# Editing a minibinder against a DUF3489 domain-containing protein

The target was a DUF3489 domain-containing protein from Hyphomicrobiales.

Target sequence: MPKFTRHQSKTKSLSRKSGGPSLTKTDGLLKLLARPGGATIDELAKAAGWQLHSVRGFLAGHVRKKLGLSLSSEKAPGSDRRYSIK

Starting binder: SNNMSAAELDKLVKQVLEIIAAHPKKKGGSSFARRLKRLAEEAKKGGAIDAFMDLLEDIEDKFGDDPKLAPLIIQLFMVAYDLANQ

Co-folded model of the target and the binder:
Amino acid sequence: MPKFTRHQSKTKSLSRKSGGPSLTKTDGLLKLLARPGGATIDELAKAAGWQLHSVRGFLAGHVRKKLGLSLSSEKAPGSDRRYSIK
Amino acid sequence: SNNMSAAELDKLVKQVLEIIAAHPKKKGGSSFARRLKRLAEEAKKGGAIDAFMDLLEDIEDKFGDDPKLAPLIIQLFMVAYDLANQ
């Protein structure tokens, strides 16, 4: 799962405690994967604010390895690959 | 230590190449092998990570009936993600 260390600061330490958004983004990505039709890498990256390779790392490291979920993908001719979980 | 991810990538890529070679009846194996070798070298330099990961997904589509492949693909995604963040 990709993590961003914000050097930005140090905003005054208390604000940093709201970092829990990374868990919220993980839940959001799992919901997109669970919907009918699943999601493309671009849709997942846009939803999380992540680079494309970070999304793929999340699918491999978090979804497939850590959670052990069955990740399916389908690529129709002329269409982007779509990913889904059961 | 600083090249731990690059060495791990080489080790895993070799195993994927062996799987490709073990299925000579599947057309396109030599093209997959050439592309994998080329993109693996770029990935070790931190470049072309998304193209490398795209190729891994195409390889899994073609050779995923070999049960040895899925664990290797998962590990390769994770190593490639680490290389992209170095």
């Amino acid at each position: 799962m990709p993590k961003f260390t914000r050097h930005q600061s140090k905003t005054k330490s208390l604000s940093r405690k709201s970092g829990g958004p990374s868990l919220t983004k993980t839940d959001g990505l799992l919901k997109l994967l669970a919907r009918p039709g699943g999601a493309t890498i671009d849709e997942l990256a846009k939803a999380a604010g992540w680079q494309l390779h970070s999304v793929r790392g999340f699918l491999a490291g978090h979804v497939r390895k850590k959670l052990g979920l069955s990740l399916s993908s389908e690529k129709a001719p002329g269409s982007d690959r779509r990913y889904s979980i059961k | 230590s600083n090249n731990m991810s690059a060495a791990e990538l080489d080790k895993l890529v070799k195993q994927v190449l062996e799987i490709i070679a073990a299925h000579p009846k599947k057309k396109g194996g030599s093209s997959f092998a050439r592309r994998l070798k080329r993109l693996a070298e770029e990935a070790k330099k931190g470049g072309a990570i998304d193209a490398f990961m795209d190729l891994l997904e195409d390889i899994e589509d073609k050779f995923g009936d070999d049960p040895k492949l899925a664990p290797l693909i998962i590990q390769l995604f994770m190593v490639a993600y680490d290389l992209a963040n170095q």

Every structure and every effect on binding described here was predicted by computer, not measured.

## Binder helices 3 and 4

The first variant combined E60S and N85Q, and it scored below the starting design, which remained the parent. Neither binder residue, E60 in helix 3 or N85 in helix 4, had a consistent partner on the target. The variant could not be placed reliably, and the contacts did not explain why.

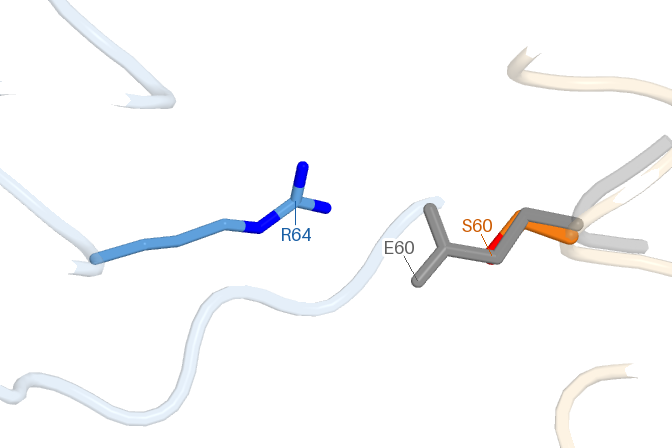
E60S near target R64, with the old side chain in gray, the new one in orange and the target in blue. Dashes in these pictures mark polar contacts in a single prediction; the text follows the consensus of the predictions, so the two can differ.

With G47K and M78L, predicted binding was much stronger, and this variant became the parent. Binder loop position 47 made no lasting target contact as glycine or lysine. In helix 4, M78 had rested against target A60, G61 and K65, which leucine only grazed. These contacts did not account for the gain, and neither edit could be credited alone.

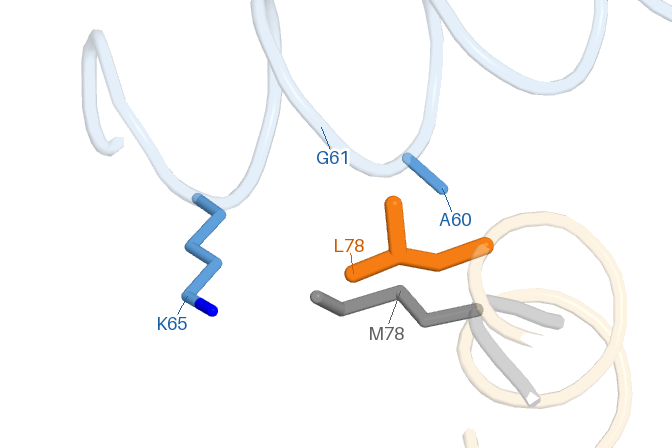
M78L beside target A60, G61 and K65.

## The surfaces facing target R56 and A60

E57Y with L78E was predicted to be very damaging. Binder E57 had formed a salt bridge with target R56 and a hydrogen bond with target Y83, and no dependable complex emerged for the variant. Removing that charge could have been responsible, as could placing a new one beside the small, uncharged target residues A60 and G61.

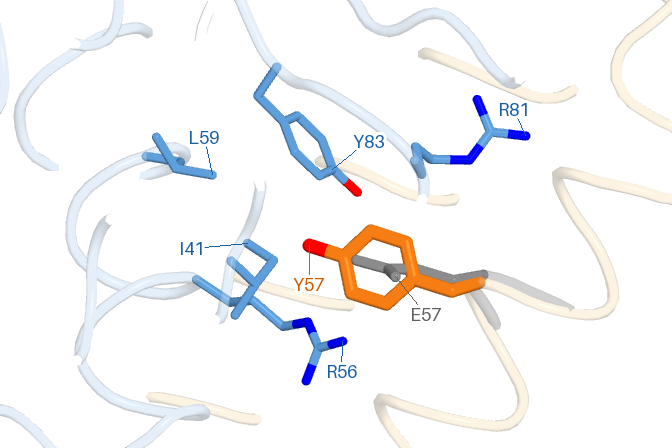
E57Y overlaid on the parent's pose, with target I41, R56, L59, R81 and Y83.

D54P alone scored far below the parent. Binder D54 had also paired with target R56, and the proline variant had no clear binding position. Proline removes the charge and tends to disrupt a helix, so it may have disturbed neighbouring helix 3 contacts too.

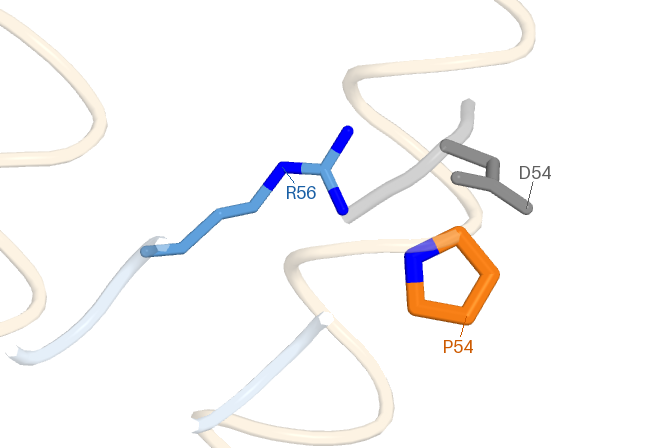
D54P next to target R56.

The pair D54W and I74F was expected to hurt binding badly. Tryptophan could not keep the salt bridge to target R56, while phenylalanine added bulk where binder I74 had fitted against target A60 and R64. The modelled complex was too uncertain to show which mattered more.

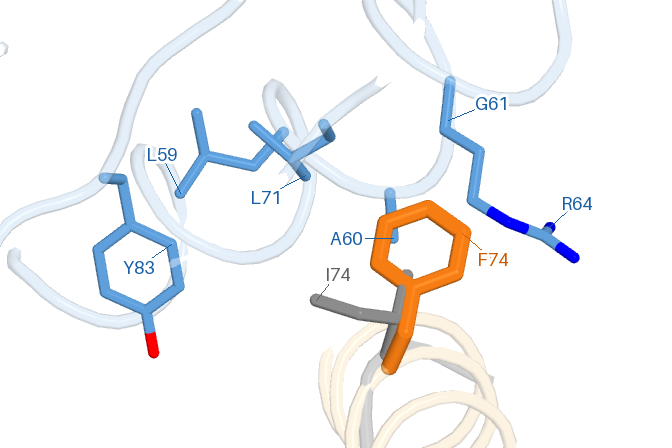
I74F superimposed on the parent's pose, among target L59, A60, G61, R64, L71 and Y83.

For M53K with Q75I, predicted binding was much weaker. Binder M53 had lain against target H53 and R56, whereas binder Q75 only brushed target R64. The variant found no convincing placement, plausibly because a positive lysine next to an arginine was a poor substitute for nonpolar packing, though Q75I may have contributed.

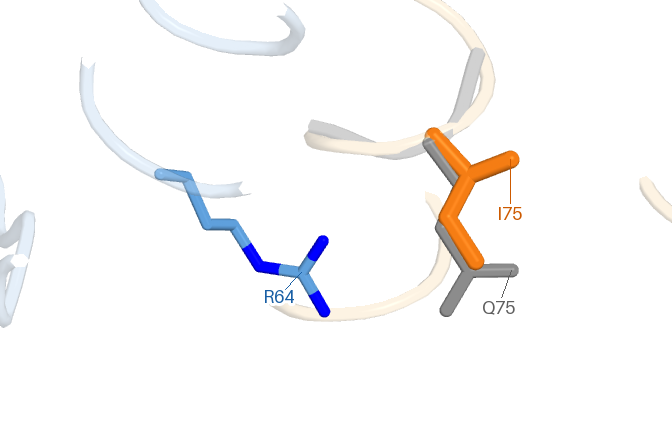
Q75I laid onto the parent's pose near target R64.

E57D, made by itself, was predicted to be highly damaging. Aspartate kept the negative charge but made only glancing contact with target R56, R81 and Y83, losing glutamate's salt bridge and hydrogen bond. The two side chains differ by a single methylene group, which suggested that this position needed reach as well as charge.

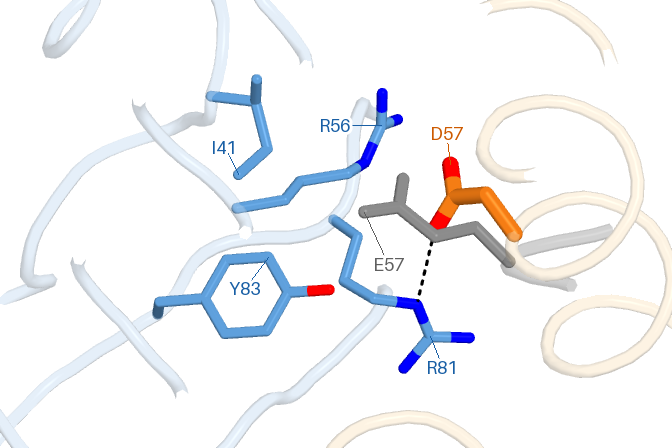
E57D with target I41, R56, R81 and Y83.

A variant carrying D50A and F77W fell far below the parent in score. Binder D50 had hydrogen-bonded to both the backbone and side chain of target H53, which alanine's methyl group cannot do. Binder F77 had leaned on target R56 and Y83, where a larger ring might not have fitted. No trustworthy pose was available to separate these possibilities.

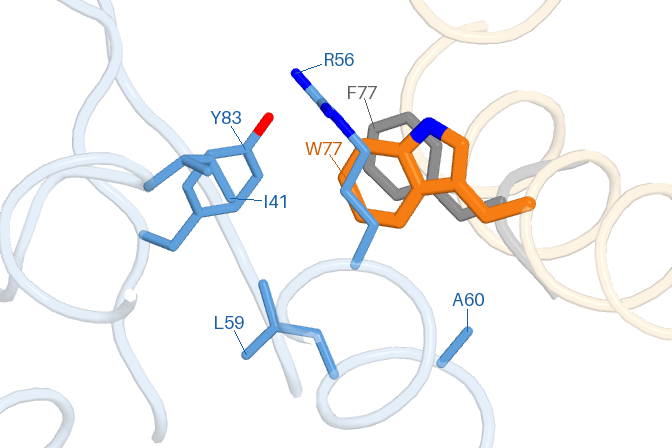
F77W among target I41, R56, L59, A60 and Y83.

E57K made predicted binding far weaker. It put a positive charge where glutamate had paired with target R56, close to target R81, and the binder's placement became uncertain. Repulsion was a reasonable inference, although the aspartate result suggested that losing glutamate's bonds was already costly.

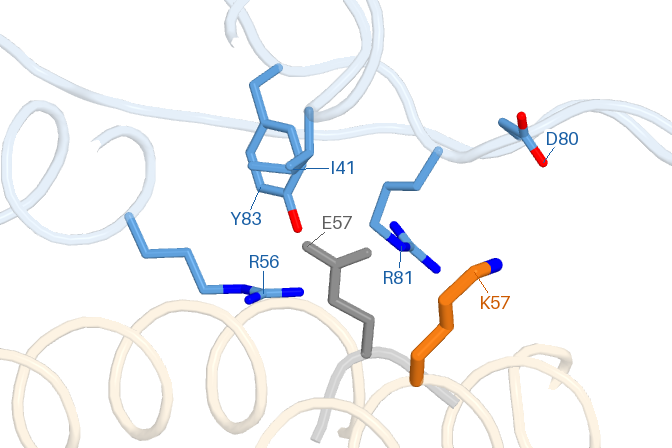
E57K near target I41, R56, D80, R81 and Y83.

## The edges near target K65 and R81

L78A together with N85F was expected to hurt considerably. Binder L78 had lightly touched target A60, G61 and K65, and binder N85 had just reached target K3. The variant gave no reliable complex. Alanine may have left a gap, but such faint contacts offered little explanation for so large a drop.

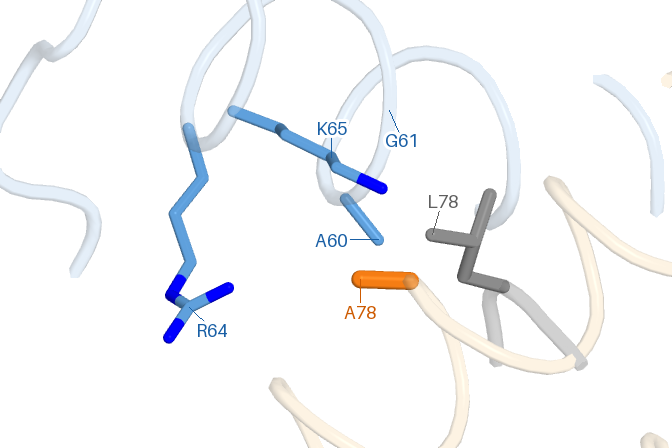
L78A facing target A60, G61, R64 and K65.

Combining E60D and P71A gave a variant that scored far below the parent. Binder E60 had by now formed a salt bridge and packing contact with target R81, and aspartate kept both. Binder position 71 had no regular target contact before or after, but nearby I74 lost its packing against target R64. Replacing proline might have shifted helix 4, though neither edit was isolated.

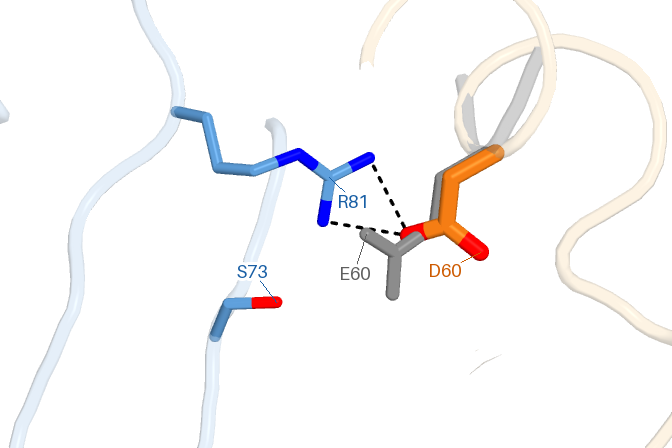
E60D beside target S73 and R81.

M53F plus E57I was predicted to be severely damaging. Isoleucine could make neither of glutamate's polar interactions with target R56 and Y83, and phenylalanine put a rigid ring where flexible methionine had met target H53 and R56. Either could explain why no well-defined binding mode appeared.

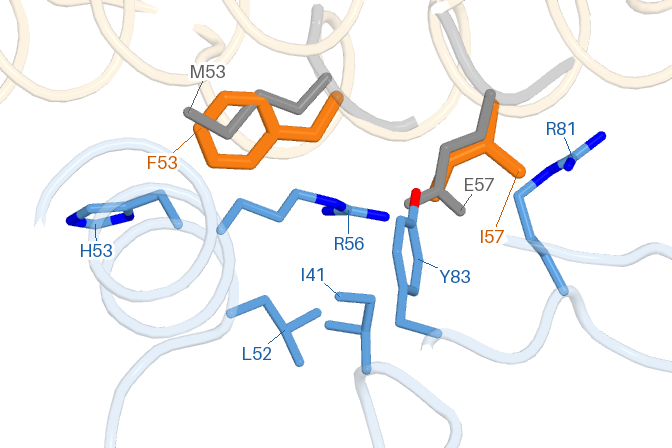
E57I and M53F overlaid on the parent's pose, with target I41, L52, H53, R56, R81 and Y83.

H23N with L78M scored above the parent and replaced it. Binder loop position 23 had no stable target contact either way, while the restored M78 settled against target G61 and K65. Elsewhere, binder E57 and D58 gained salt bridges to target R81, and binder E60 gave up packing on that arginine and paired with target R64. Binder D50 lost its packing and side-chain hydrogen bond with target H53.

This parent differed from the start only by H23N and G47K. The net predicted gain therefore came from loop changes outside the interface, perhaps through an effect on the binder's fold.

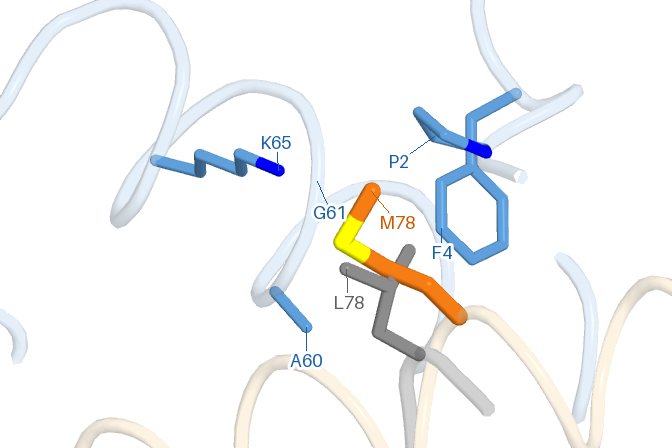
L78M with target P2, F4, A60, G61 and K65.

## The acidic face of helix 3

Predicted binding became much weaker with E57A and E60D. Binder E57 had been nestled among target R56, R81 and Y83, bridging both arginines and hydrogen-bonding to the tyrosine, and alanine could supply none of those bonds. Shortening binder E60 may also have strained its link to target R64, but the variant's pose was too doubtful to tell.

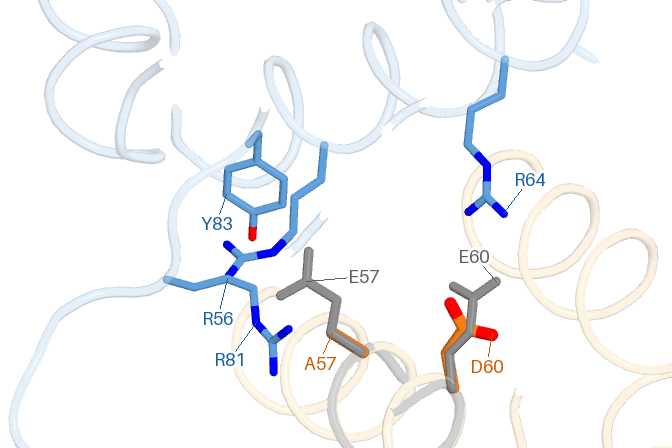
E57A and E60D laid onto the parent's pose, with target R56, R64, R81 and Y83.

D54E with E60D was expected to hurt greatly. Binder D54 and E60 had formed salt bridges with target R56 and R64, respectively. Both charges survived the edits, yet no credible complex was predicted, suggesting that side-chain length mattered at one or both sites. Every variant containing E60D scored poorly, but each also carried another edit.

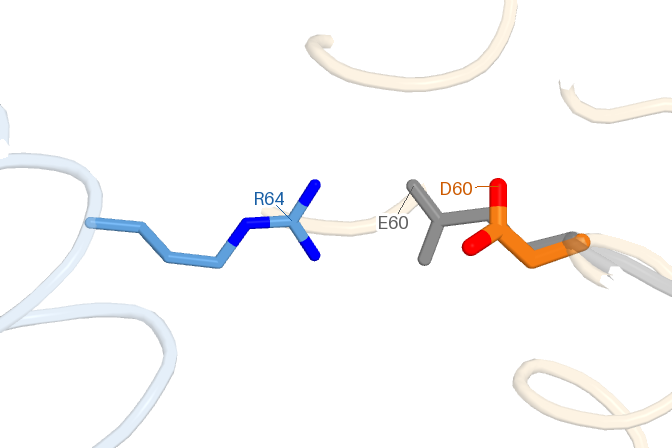
E60D superimposed on the parent's pose beside target R64.

## The packing face of helix 4

The variant with F77D and A84S scored far below the parent. Binder F77 had covered target R56 and A60, and binder A84 had sat against target H53. Both edits made nonpolar contacts polar, and the binder no longer had a definite position. Even with an arginine nearby, an extra acid did not appear to make up for the packing.

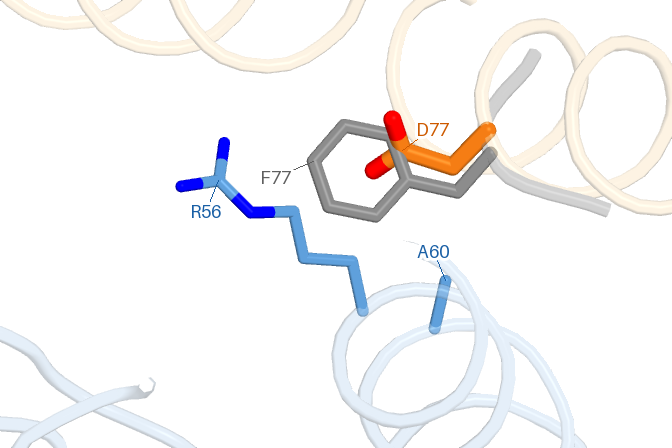
F77D next to target R56 and A60.

E57Y paired with Y81Q was predicted to do substantial damage. The first edit removed the carboxylate shared by target R56 and R81. The second removed a broad ring that had contacted target K3, F4, H53 and S54. The resulting pose was unreliable, and since other E57 replacements had scored poorly alone, the cost of Y81Q remained unclear.

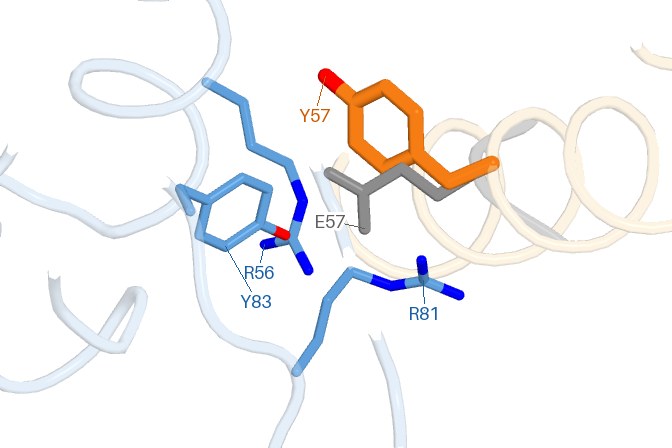
E57Y overlaid on the parent's pose, with target R56, R81 and Y83.

With F77M alone, predicted binding was stronger, and the edit was kept. Phenylalanine had touched target R56 and A60, while methionine retained only the A60 contact. The contacts alone did not explain the gain, but a slimmer, flexible, still nonpolar side chain may have fitted more easily beside the salt bridges around target R56.

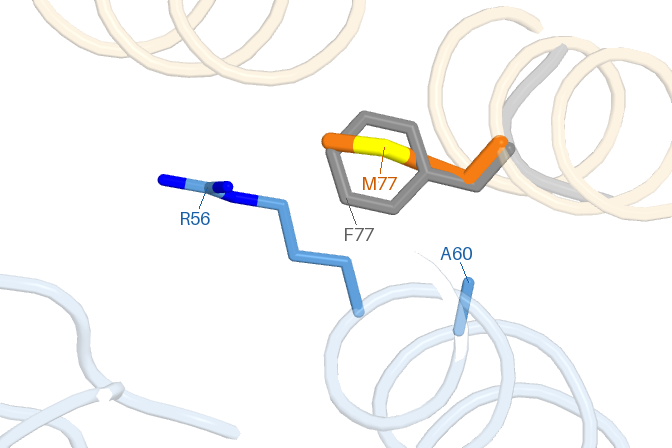
F77M beside target R56 and A60.

## The whole interface

The best design carried H23N, G47K and F77M, with position 78 back at its original methionine. It scored far above the start, and its interface was predicted with confidence.

Final binder: SNNMSAAELDKLVKQVLEIIAANPKKKGGSSFARRLKRLAEEAKKGKAIDAFMDLLEDIEDKFGDDPKLAPLIIQLMMVAYDLANQ

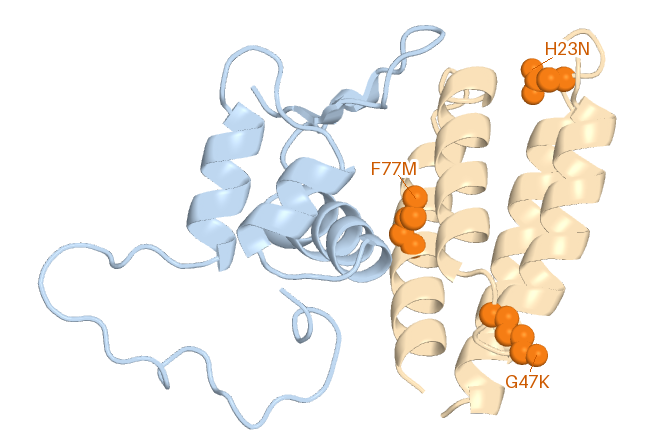
The final complex, with the target in pale blue, the binder in pale orange and side chains that differ from the start as orange spheres.

Against this target, the predictions favored an acidic helix facing the arginines. Binder D54 paired with target R56, binder D58 and D61 with target R81, and binder E60 with target R64. The clearest requirement was glutamate at binder position 57, which reached target R56, R81 and Y83 and could not be replaced even by aspartate.

Beside those charges, the favored design offered mostly nonpolar packing. Binder I49, M53, Y81 and A84 gathered around target H53, whose backbone was hydrogen-bonded to binder D50. Binder I74, M77 and M78 covered the target patch of A60, G61, R64 and K65, with methionine preferred to phenylalanine at 77. The other packing preferences were less certain, resting on paired edits or contacts alone.

The predictions argued against shortening or reversing the charge of binder E57, and against proline at binder position 54. More tentatively, they disfavored resizing or neutralizing the acids at 50, 54 and 60, and putting charges or bulkier rings into the packing positions.